Q: How does an antibody cover a helical surface where greasy side chains lie among charged and amide groups? The target is a DUF721 domain-containing protein from Bacteroidota, possibly just one domain of it.

Target: MRRKNTQRLAEVLDEVLKNQQLRGKLNETAAIRLWPEVVGKALAEHTDNLYFKHSVLHVHVKSAIIRNELMLIRPQLLKRLNEKIGSQAVKNIMLH

Starting antibody Fv: VH: QVQLVQSGAEVKKPGSSVKVSCKASGGTFSHQNFSWVRQAPGQGLEWMGGIFTLVDLINYAQKFQGRVTITADESTSTAYMELSSLRSEDTAVYYCARGLVLRNKSLAIDVWGQGTMVTVSS VL: QSVLTQPPSVSGAPGQRVTISCTGGNSNIGGGNAVHWYQQLPGAAPKLLIYGNSNRPSGVPDRFSGSQSGTSASLAITGLQADDEADYYCQSFEVDSGKSFFGGGTQLTVL

Predicted complex (target, then binder):
């Protein structure tokens, strides 16, 4: 019995989607893990509650002064983070 | 009151390098932006580059990319600018300047050094 | 090739009002980048005059004022004095590139 072309296509699409989900979770974990390397370990102690949602890294910053500086350089931080991850997994950094 | 004190005037030959220092005193050095701005005789202000010391983030103006190196040493509260492959057109006053980070994602310059005259002649 | 354009010179008589323009584009001033102004007296380092378009640092008289509209910013000096004779520069910081840009400068002459 030839397996229906629609069944074989659906199986390939499901495998592709599962692989994309796994890469996404790995990229999310990498984004959170690599944050201290992007900003330095000393500054990382002033940030907490890191989480990833809808391709955005959310970072809570304890000091308003540090938050203002990070806001000013956010595009360069985003570039550094994605370079260390090796992909464009992070679309934005949100500082709270 | 923060003050920026720069190293003294220098006379250099074409093809050599110059390294200008800028020591900050009377305030905190951490979490600061330092810019280097030069001014050739009779000309306007020209931004060369800057450093955000908190994250060691350095940006250069395209014109100087490859010839300028900006560094900072927090232990001595000193910023440095080194310009290589000097030409007569590099004769200028070189200013260090401290950035003022503003809430609305902007950066002004609130403190200027006295300037360092660098003369490049044979 | 200045990103910010200033007139090369302006002049005014003592007691008069002058304005100095700083014109950019939609990607900087028109995009919300604040403009800062500096006064450079002859033989001196520049000094911050106006920041964040319109704020005066301590010690700057209120006869100096700044404004922004559209793709341009303006520095106004009222009650012009001989000691105001200087070069004036606008500057902005571009967040996307992490770079600062100065205008070409404006020489103010007091007649």
């Amino acid at each position: 019995m030839r397996r229906k072309n629609t069944q074989r296509l659906a199986e390939v699409l499901d495998e592709v989607l599962k692989n994309q989900q796994l890469r996404g979770k790995l990229n999310e974990t990498a984004a959170i893990r690599l944050w201290p390397e992007v900003v330095g370990k000393a500054l990382a102690e002033h940030t907490d509650n890191l989480y990833f949602k809808h391709s955005v890294l959310h970072v809570h910053v304890k000091s308003a002064i540090i938050r203002n500086e990070l806001m000013l350089i956010r595009p360069q931080l985003l570039k550094r983070l994605n370079e260390k991850i090796g992909s464009q997994a992070v679309k934005n950094i949100m500082l709270h | 009151q923060v003050q920026l004190v720069q190293s003294g005037a220098e006379v250099k030959k074409p093809g050599s390098s110059v390294k200008v220092s800028c020591k900050a005193s009377g305030g905190t050095f951490s979490h600061q932006n330092f810019s280097w701005v030069r001014q050739a005789p009779g000309q306007g202000l020209e931004w060369m580059g800057g450093i955000f010391t908190l994250v060691d983030l350095i940006n250069y103006a395209q014109k100087f990319q490859g010839r300028v190196t900006i560094t900072a040493d927090e232990s001595t509260s000193t910023a440095y600018m080194e310009l290589s492959s000097l030409r007569s057109e590099d004769t200028a006053v070189y200013y260090c300047a401290r950035g003022l980070v503003l809430r609305n994602k902007s950066l002004a310059i609130d403190v200027w050094g006295q300037g360092t005259m660098v003369t490049v002649s044979s | 090739q200045s990103v910010l354009t200033q007139p090369p010179s302006v002049s005014g008589a003592p007691g008069q009002r002058v304005t100095i323009s700083c014109t950019g584009g939609n990607s900087n001033i028109g995009g919300g980048n604040a403009v800062h102004w500096y006064q450079q007296l002859p033989g001196a380092a520049p000094k911050l005059l106006i920041y964040g378009n319109s704020n005066r640092p301590s010690g700057v008289p209120d006869r100096f004022s700044g404004s922004q509209s559209g793709t341009s910013a303006s520095l106004a000096i009222t009650g012009l004095q001989a000691d105001d004779e200087a070069d004036y520069y606008c500057q902005s910081f571009e967040v996307d590139s992490g770079k600062s840009f100065f205008g070409g400068g404006t020489q103010l002459t007091v007649l």

A: It has to bury nonpolar surface without leaving polar groups unpartnered. Every structure and binding outcome here is predicted from a modelled interface, not measured. H: marks the heavy chain and L: the light, target residues have no prefix, and numbering is sequential along each chain. Each step is compared with the parent sequence, the best design so far.

Q: The first step is H:Leu54→Glu + L:Phe93→Leu. H:Leu54 rests on Leu43 and Glu69, and L:Phe93 on Leu72. What happens?

A: The modelled interface deteriorates sharply, and the parent sequence stays. No reliable placement emerges, so new contacts are unknown. A carboxylate beside Glu69 and a leucine is plausibly unwelcome, though losing the ring may also matter.

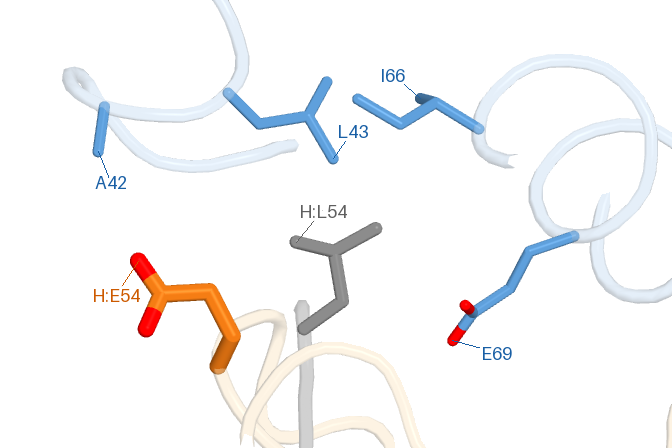
H:Leu54→Glu overlaid on the earlier pose near Leu43 and Glu69, with the old side chain gray, the new orange and target residues blue. Each close-up shows one of several predicted models, with close polar atoms joined by dashes; the discussion ignores those that don't recur across predictions.

Q: What about H:His31→Arg + H:Leu54→Ile + H:Lys105→Gln? H:His31 grazes Ile66 and Glu69, H:Leu54 lies against Leu43 and Glu69, and H:Lys105 sits near Arg74.

A: This design is more likely to bind, by the model, and becomes the parent sequence. H:Ile54 adds Ile66 to its contacts, H:Gln105 lies against Met71, and H:Arg31 stays peripheral. Relieving the repulsion from Arg74 and covering more nonpolar surface could both help.

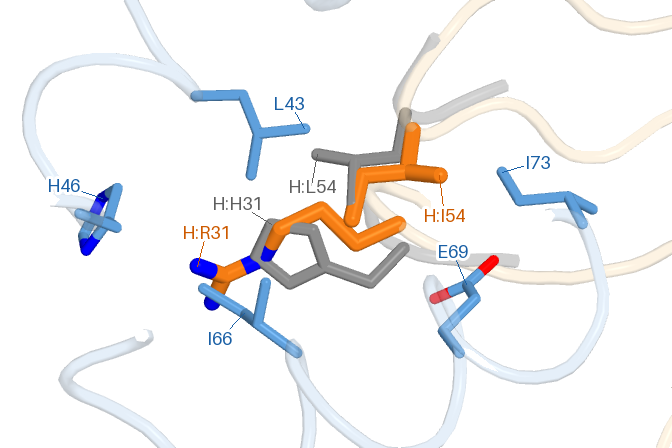
H:Leu54→Ile and H:His31→Arg with Leu43, His46, Ile66 and Glu69.

Q: Next is L:Phe93→Tyr + L:Asp96→Glu. The phenylalanine leans on Leu72, while the aspartate brushes Pro75 and Gln76.

A: The modelled interface improves, and both changes carry forward. L:Tyr93 keeps the packing and hydrogen-bonds to the backbone of Leu72, while L:Glu96 still only brushes its neighbours. The added hydroxyl is the likelier contributor, though it is not tested alone.

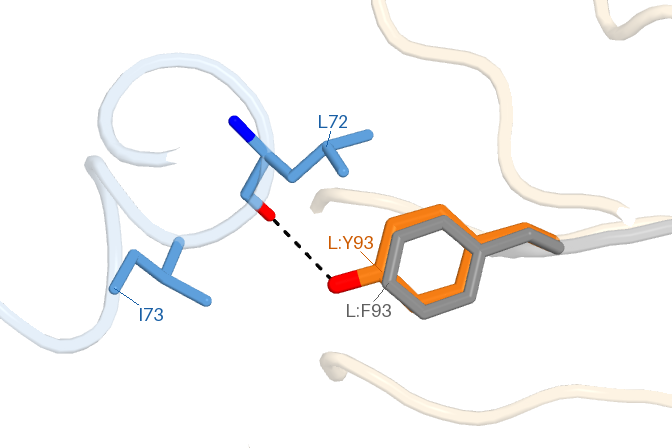
L:Phe93→Tyr beside Leu72 and Ile73.

Q: And H:Gln32→Lys + L:Tyr93→Phe? H:Gln32 hardly reaches Glu69, and L:Tyr93 has that packing and backbone bond at Leu72.

A: Binding becomes less likely, by the model, so neither is kept. L:Phe93 packs without the bond, H:Lys32 forms no salt bridge with Glu69, and H:Ile54 slips off Ile66. This fits a useful role for the hydroxyl.

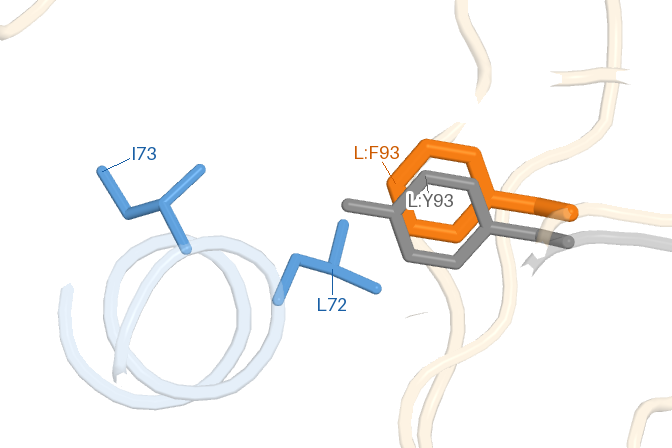
L:Tyr93→Phe beside Leu72 and Ile73.

Q: How does H:Phe52→Ala + H:Asp56→Met fare? The ring covers Glu69, Leu72 and Ile73, and position 56 has a backbone hydrogen bond with Arg80.

A: The modelled interface holds about level, and the parent sequence stands. H:Ala52 only skims Ile73, while H:Met56 keeps the backbone bond. H:Arg31 gains a salt bridge to Glu69 and packing on Ile66, which may offset the missing ring.

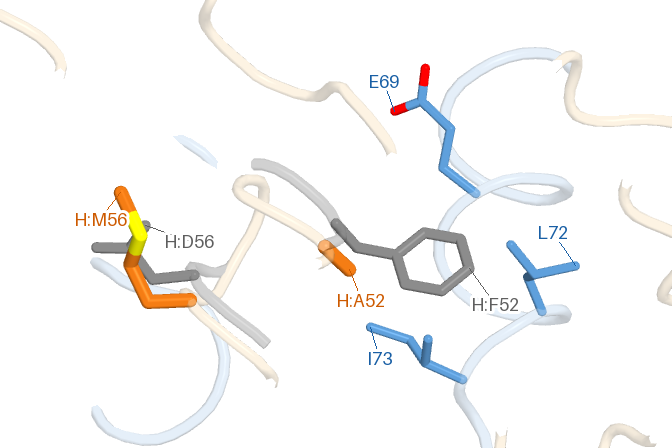
H:Phe52→Ala and H:Asp56→Met with Glu69, Leu72 and Ile73.

Q: Consider H:Arg31→Ile + H:Val101→Thr. In the parent sequence, H:Arg31 lies at the fringe of Ile66 and Glu69, and H:Val101 rests against Asn68 and Leu72.

A: The model rates this more likely to bind, making it the new parent sequence. H:Thr101 preserves the packing and hydrogen-bonds to Glu69, as H:Asn33 now does too. H:Val55 gains Leu77, while H:Ile31 makes only glancing contact. Threonine probably suits the spot because it has valine's shape but offers the carboxylate a partner.

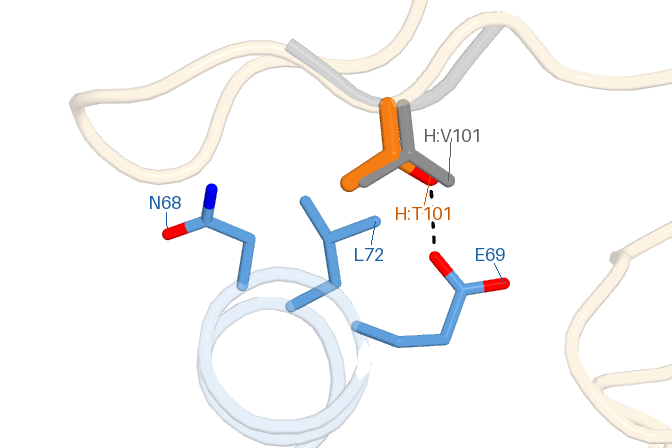
H:Val101→Thr among Asn68, Glu69 and Leu72.

Q: What follows from H:Ile31→Lys + H:Arg103→Tyr? H:Ile31 skims Ile65 and Glu69, and H:Arg103 skims Asn68.

A: The modelled interface deteriorates, and both are dropped. H:Lys31 settles against Ile66, and H:Tyr103 remains marginal. The bond from H:Asn33 to Glu69 and the contact of H:Val55 with Leu77 disappear, so the cost may be indirect.

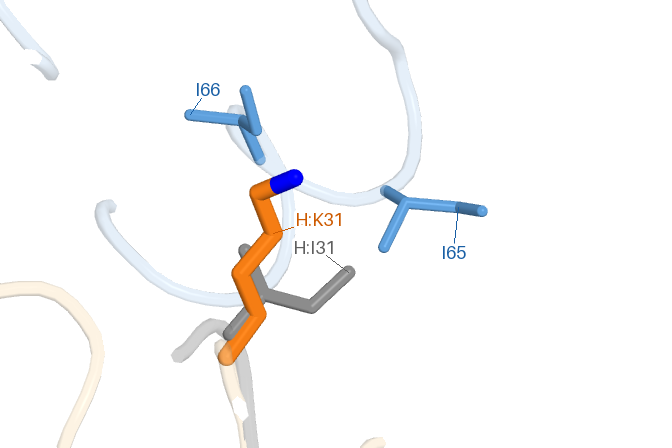
H:Ile31→Lys near Ile65 and Ile66.

Q: Take H:Leu107→Asp + L:Gly98→Asp. The leucine presses on Leu72, and the glycine just reaches Gln76.

A: The result is far less likely to bind, by the model, and is discarded. It has no dependable pose. Burying a charge against Leu72 is a likely penalty, although replacing glycine could also strain the light-chain loop.

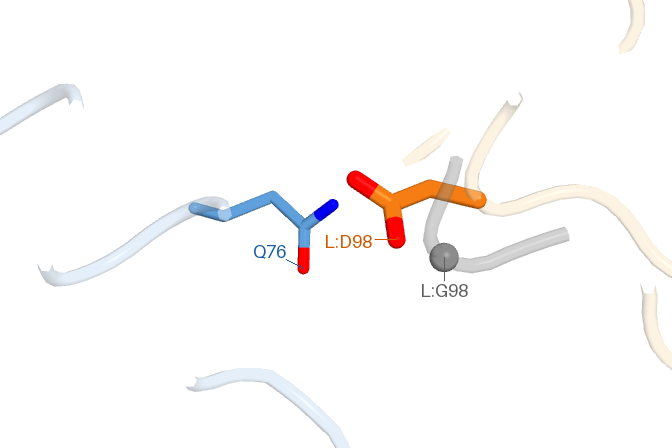
L:Gly98→Asp overlaid on the earlier pose near Gln76.

Q: And H:Asp56→Tyr + H:Ser106→Trp? These residues now only graze Arg80 and Leu72, respectively.

A: The modelled interface is essentially unchanged, so the parent sequence remains. H:Tyr56 makes a backbone hydrogen bond with Arg80, and H:Trp106 still only grazes Leu72. Neither ring seems to find a surface to cover.

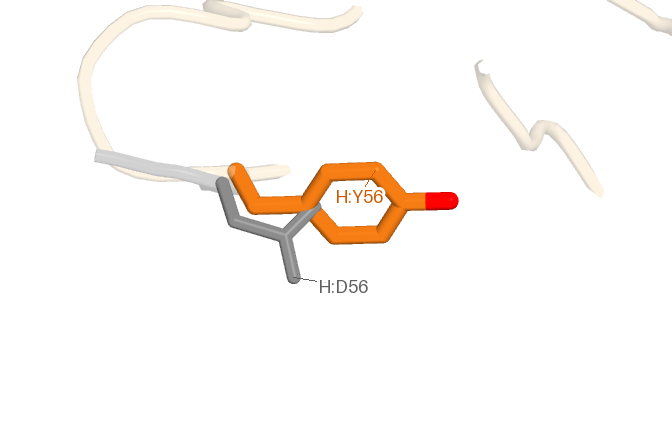
H:Asp56→Tyr, with no target residue close enough to be drawn.

Q: What of H:Ile31→Asp + L:Tyr93→Trp? H:Ile31 borders Ile65 and Glu69, and L:Tyr93 both packs and hydrogen-bonds at Leu72.

A: A large deterioration of the modelled interface rules the pair out. L:Trp93 keeps the bond but loses the packing, and L:Val95 and L:Glu96 lose backbone bonds with Gln76. The larger ring may displace this loop, while H:Asp31 brings negative charge toward Glu69.

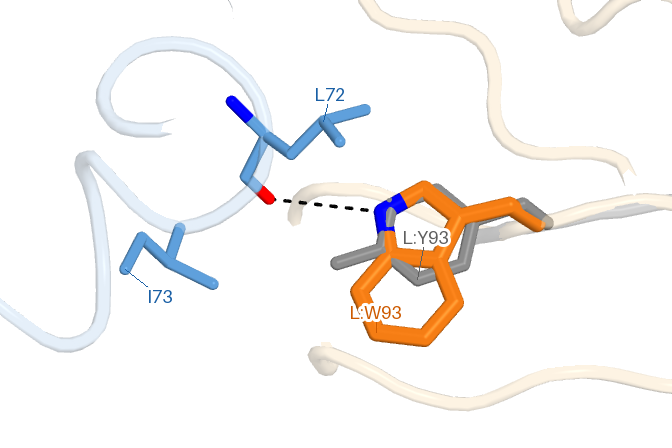
L:Tyr93→Trp beside Leu72 and Ile73.

Q: Then comes H:Leu107→Glu + L:Val95→Lys. H:Leu107 meets Leu72, while L:Val95 rests on Pro75 and has its backbone bond with Gln76.

A: By the model, binding is much less likely, and the parent sequence stays. H:Glu107 still lies against Leu72, but L:Lys95 loses both interactions. Each change puts a charge where nonpolar surfaces meet, probably at the cost of shedding its water.

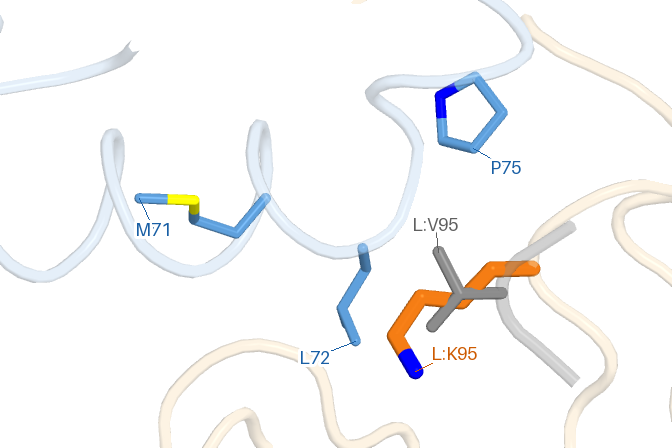
L:Val95→Lys near Met71, Leu72 and Pro75.

Q: How about H:Phe52→Lys + H:Leu57→Thr? H:Phe52 spans Glu69, Leu72 and Ile73, and H:Leu57 contacts Ile73 and Gln76.

A: The modelled interface deteriorates badly, so neither carries forward. The antibody finds no trustworthy placement. Since alanine is tolerated at position 52 in an earlier step, the added charge or thinning the cover of Ile73 from both positions may be responsible.

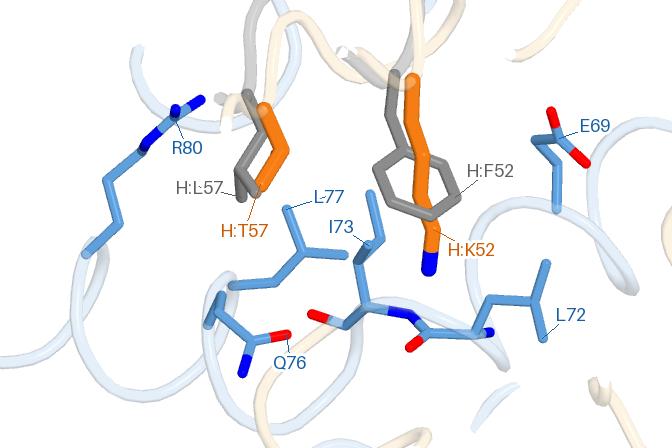
H:Phe52→Lys and H:Leu57→Thr overlaid on the earlier pose near Glu69, Leu72, Ile73 and Gln76.

Q: What does H:Phe52→Val + L:Tyr93→Arg do? Both rings touch Leu72, the first also meeting Glu69 and Ile73, the second bonding to the backbone.

A: This variant is far less likely to bind, by the model, and is set aside. H:Val52 retains only Ile73, while L:Arg93 keeps both packing and bond. The contacts explain the size of the drop poorly, though a charge beside a less covered Leu72 could be costly.

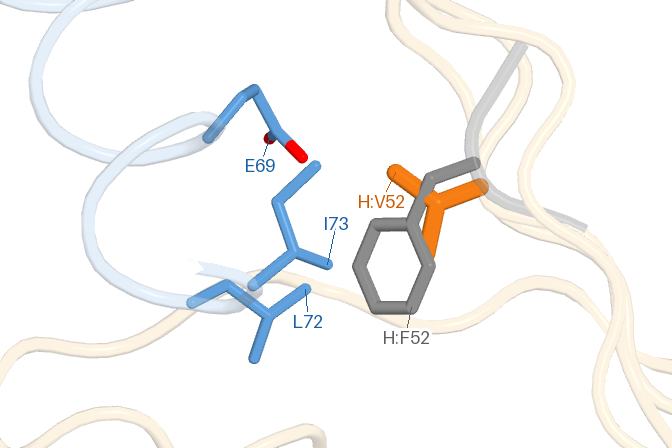
H:Phe52→Val with Glu69, Leu72 and Ile73.

Q: Now H:Leu57→Ile + L:Tyr93→Trp + L:Gly98→Leu. H:Leu57 sits on Ile73 and Gln76, L:Tyr93 packs and bonds at Leu72, and L:Gly98 brushes Gln76.

A: The modelled interface deteriorates greatly, leaving the parent sequence in place. H:Ile57 additionally reaches Arg80, and L:Leu98 meets Ile73 and Gln76. But L:Trp93 packs without bonding, and the light chain's backbone bonds with Gln76 vanish again. Extra bulk probably pushes the loop out of position.

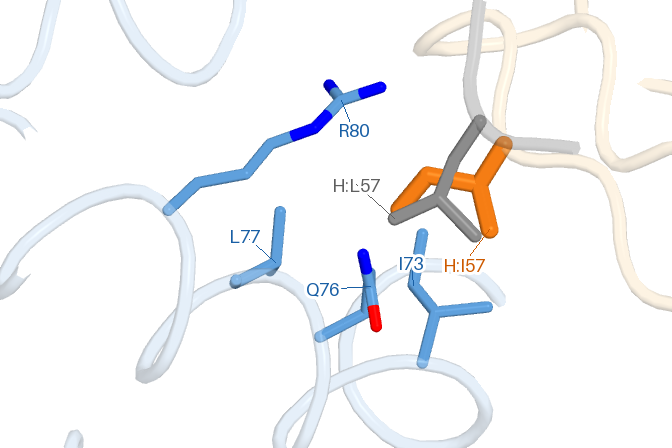
H:Leu57→Ile among Ile73, Gln76, Leu77 and Arg80.

Q: And H:Val55→Ile + H:Thr101→Val? H:Val55 touches Val39 and Leu77, with a backbone bond to Arg80. H:Thr101 packs against Asn68 and Leu72 and bonds to Glu69.

A: The model finds this less likely to bind, and it is not kept. H:Ile55 adds packing on Ile73 and Arg80, but Glu69 loses its bonds from both position 101 and H:Asn33, and H:Ile54 leaves Ile66. The extra packing apparently cannot repay those losses.

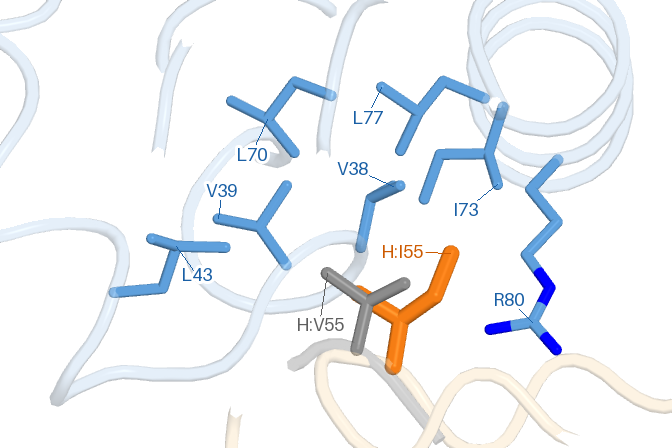
H:Val55→Ile near Val39, Ile73, Leu77 and Arg80.

Q: What happens with H:Ile54→Val + H:Asp56→Asn? H:Ile54 covers Leu43, Ile66 and Glu69, while H:Asp56 hardly meets Arg80.

A: The modelled interface is about as good as before, and the parent sequence is retained. H:Val54 keeps only Leu43, H:Val55 loses Leu77, and H:Asn56 makes a backbone bond with Arg80. A smaller nonpolar residue seems acceptable at 54, at least in this pairing.

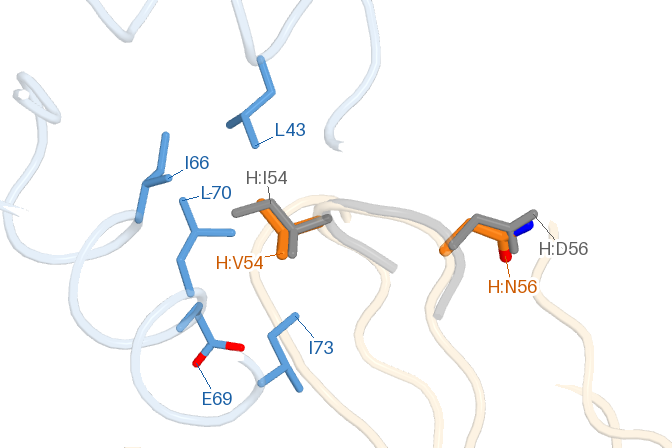
H:Ile54→Val and H:Asp56→Asn with Leu43, Ile66 and Glu69.

Q: Which design comes out best overall?

A: The one from the sixth step, carrying H:His31→Ile + H:Leu54→Ile + H:Val101→Thr + H:Lys105→Gln + L:Phe93→Tyr + L:Asp96→Glu. Its interface is confidently predicted, and it is far more likely to bind than the start, by the model.

Final sequence: VH: QVQLVQSGAEVKKPGSSVKVSCKASGGTFSIQNFSWVRQAPGQGLEWMGGIFTIVDLINYAQKFQGRVTITADESTSTAYMELSSLRSEDTAVYYCARGLTLRNQSLAIDVWGQGTMVTVSS VL: QSVLTQPPSVSGAPGQRVTISCTGGNSNIGGGNAVHWYQQLPGAAPKLLIYGNSNRPSGVPDRFSGSQSGTSASLAITGLQADDEADYYCQSYEVESGKSFFGGGTQLTVL

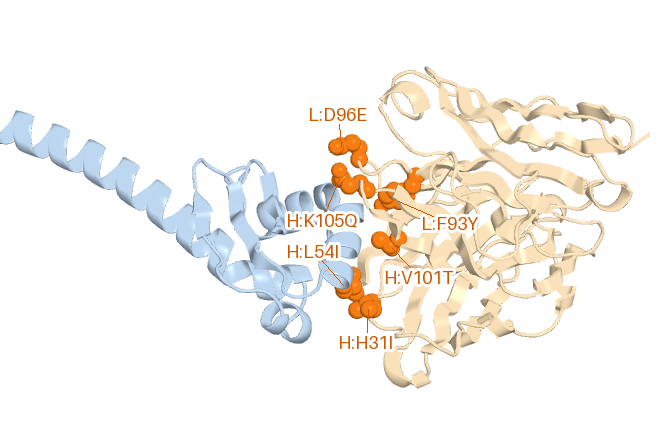
The whole final complex, with the target pale blue, the binder pale orange and side chains that differ from the start as orange spheres.

Q: So what does this target want from a binder?

A: The predictions favor nonpolar cover with well-placed hydrogen bonds, though changes made together leave individual credit uncertain. Leu72 and Ile73 form the centre, covered by H:Phe52, H:Leu57, H:Leu107 and L:Tyr93. H:Ile54 and H:Val55 extend that cover toward Val39, Leu43 and Leu77, and L:Val95 rests on Pro75.

The favored polar groups are a tyrosine hydroxyl at L:93 for the Leu72 backbone, neutral donors at H:101 and H:33 for Glu69, and an uncharged residue at H:105 near Arg74. Position H:56 accepts varied side chains, and H:52 can shrink to alanine in one setting.

The predictions argue against acids at H:31, H:54 or H:107, positive charges at H:52, L:93 or L:95, and bulk at L:93 or L:98 that may disturb the backbone bonds with Gln76.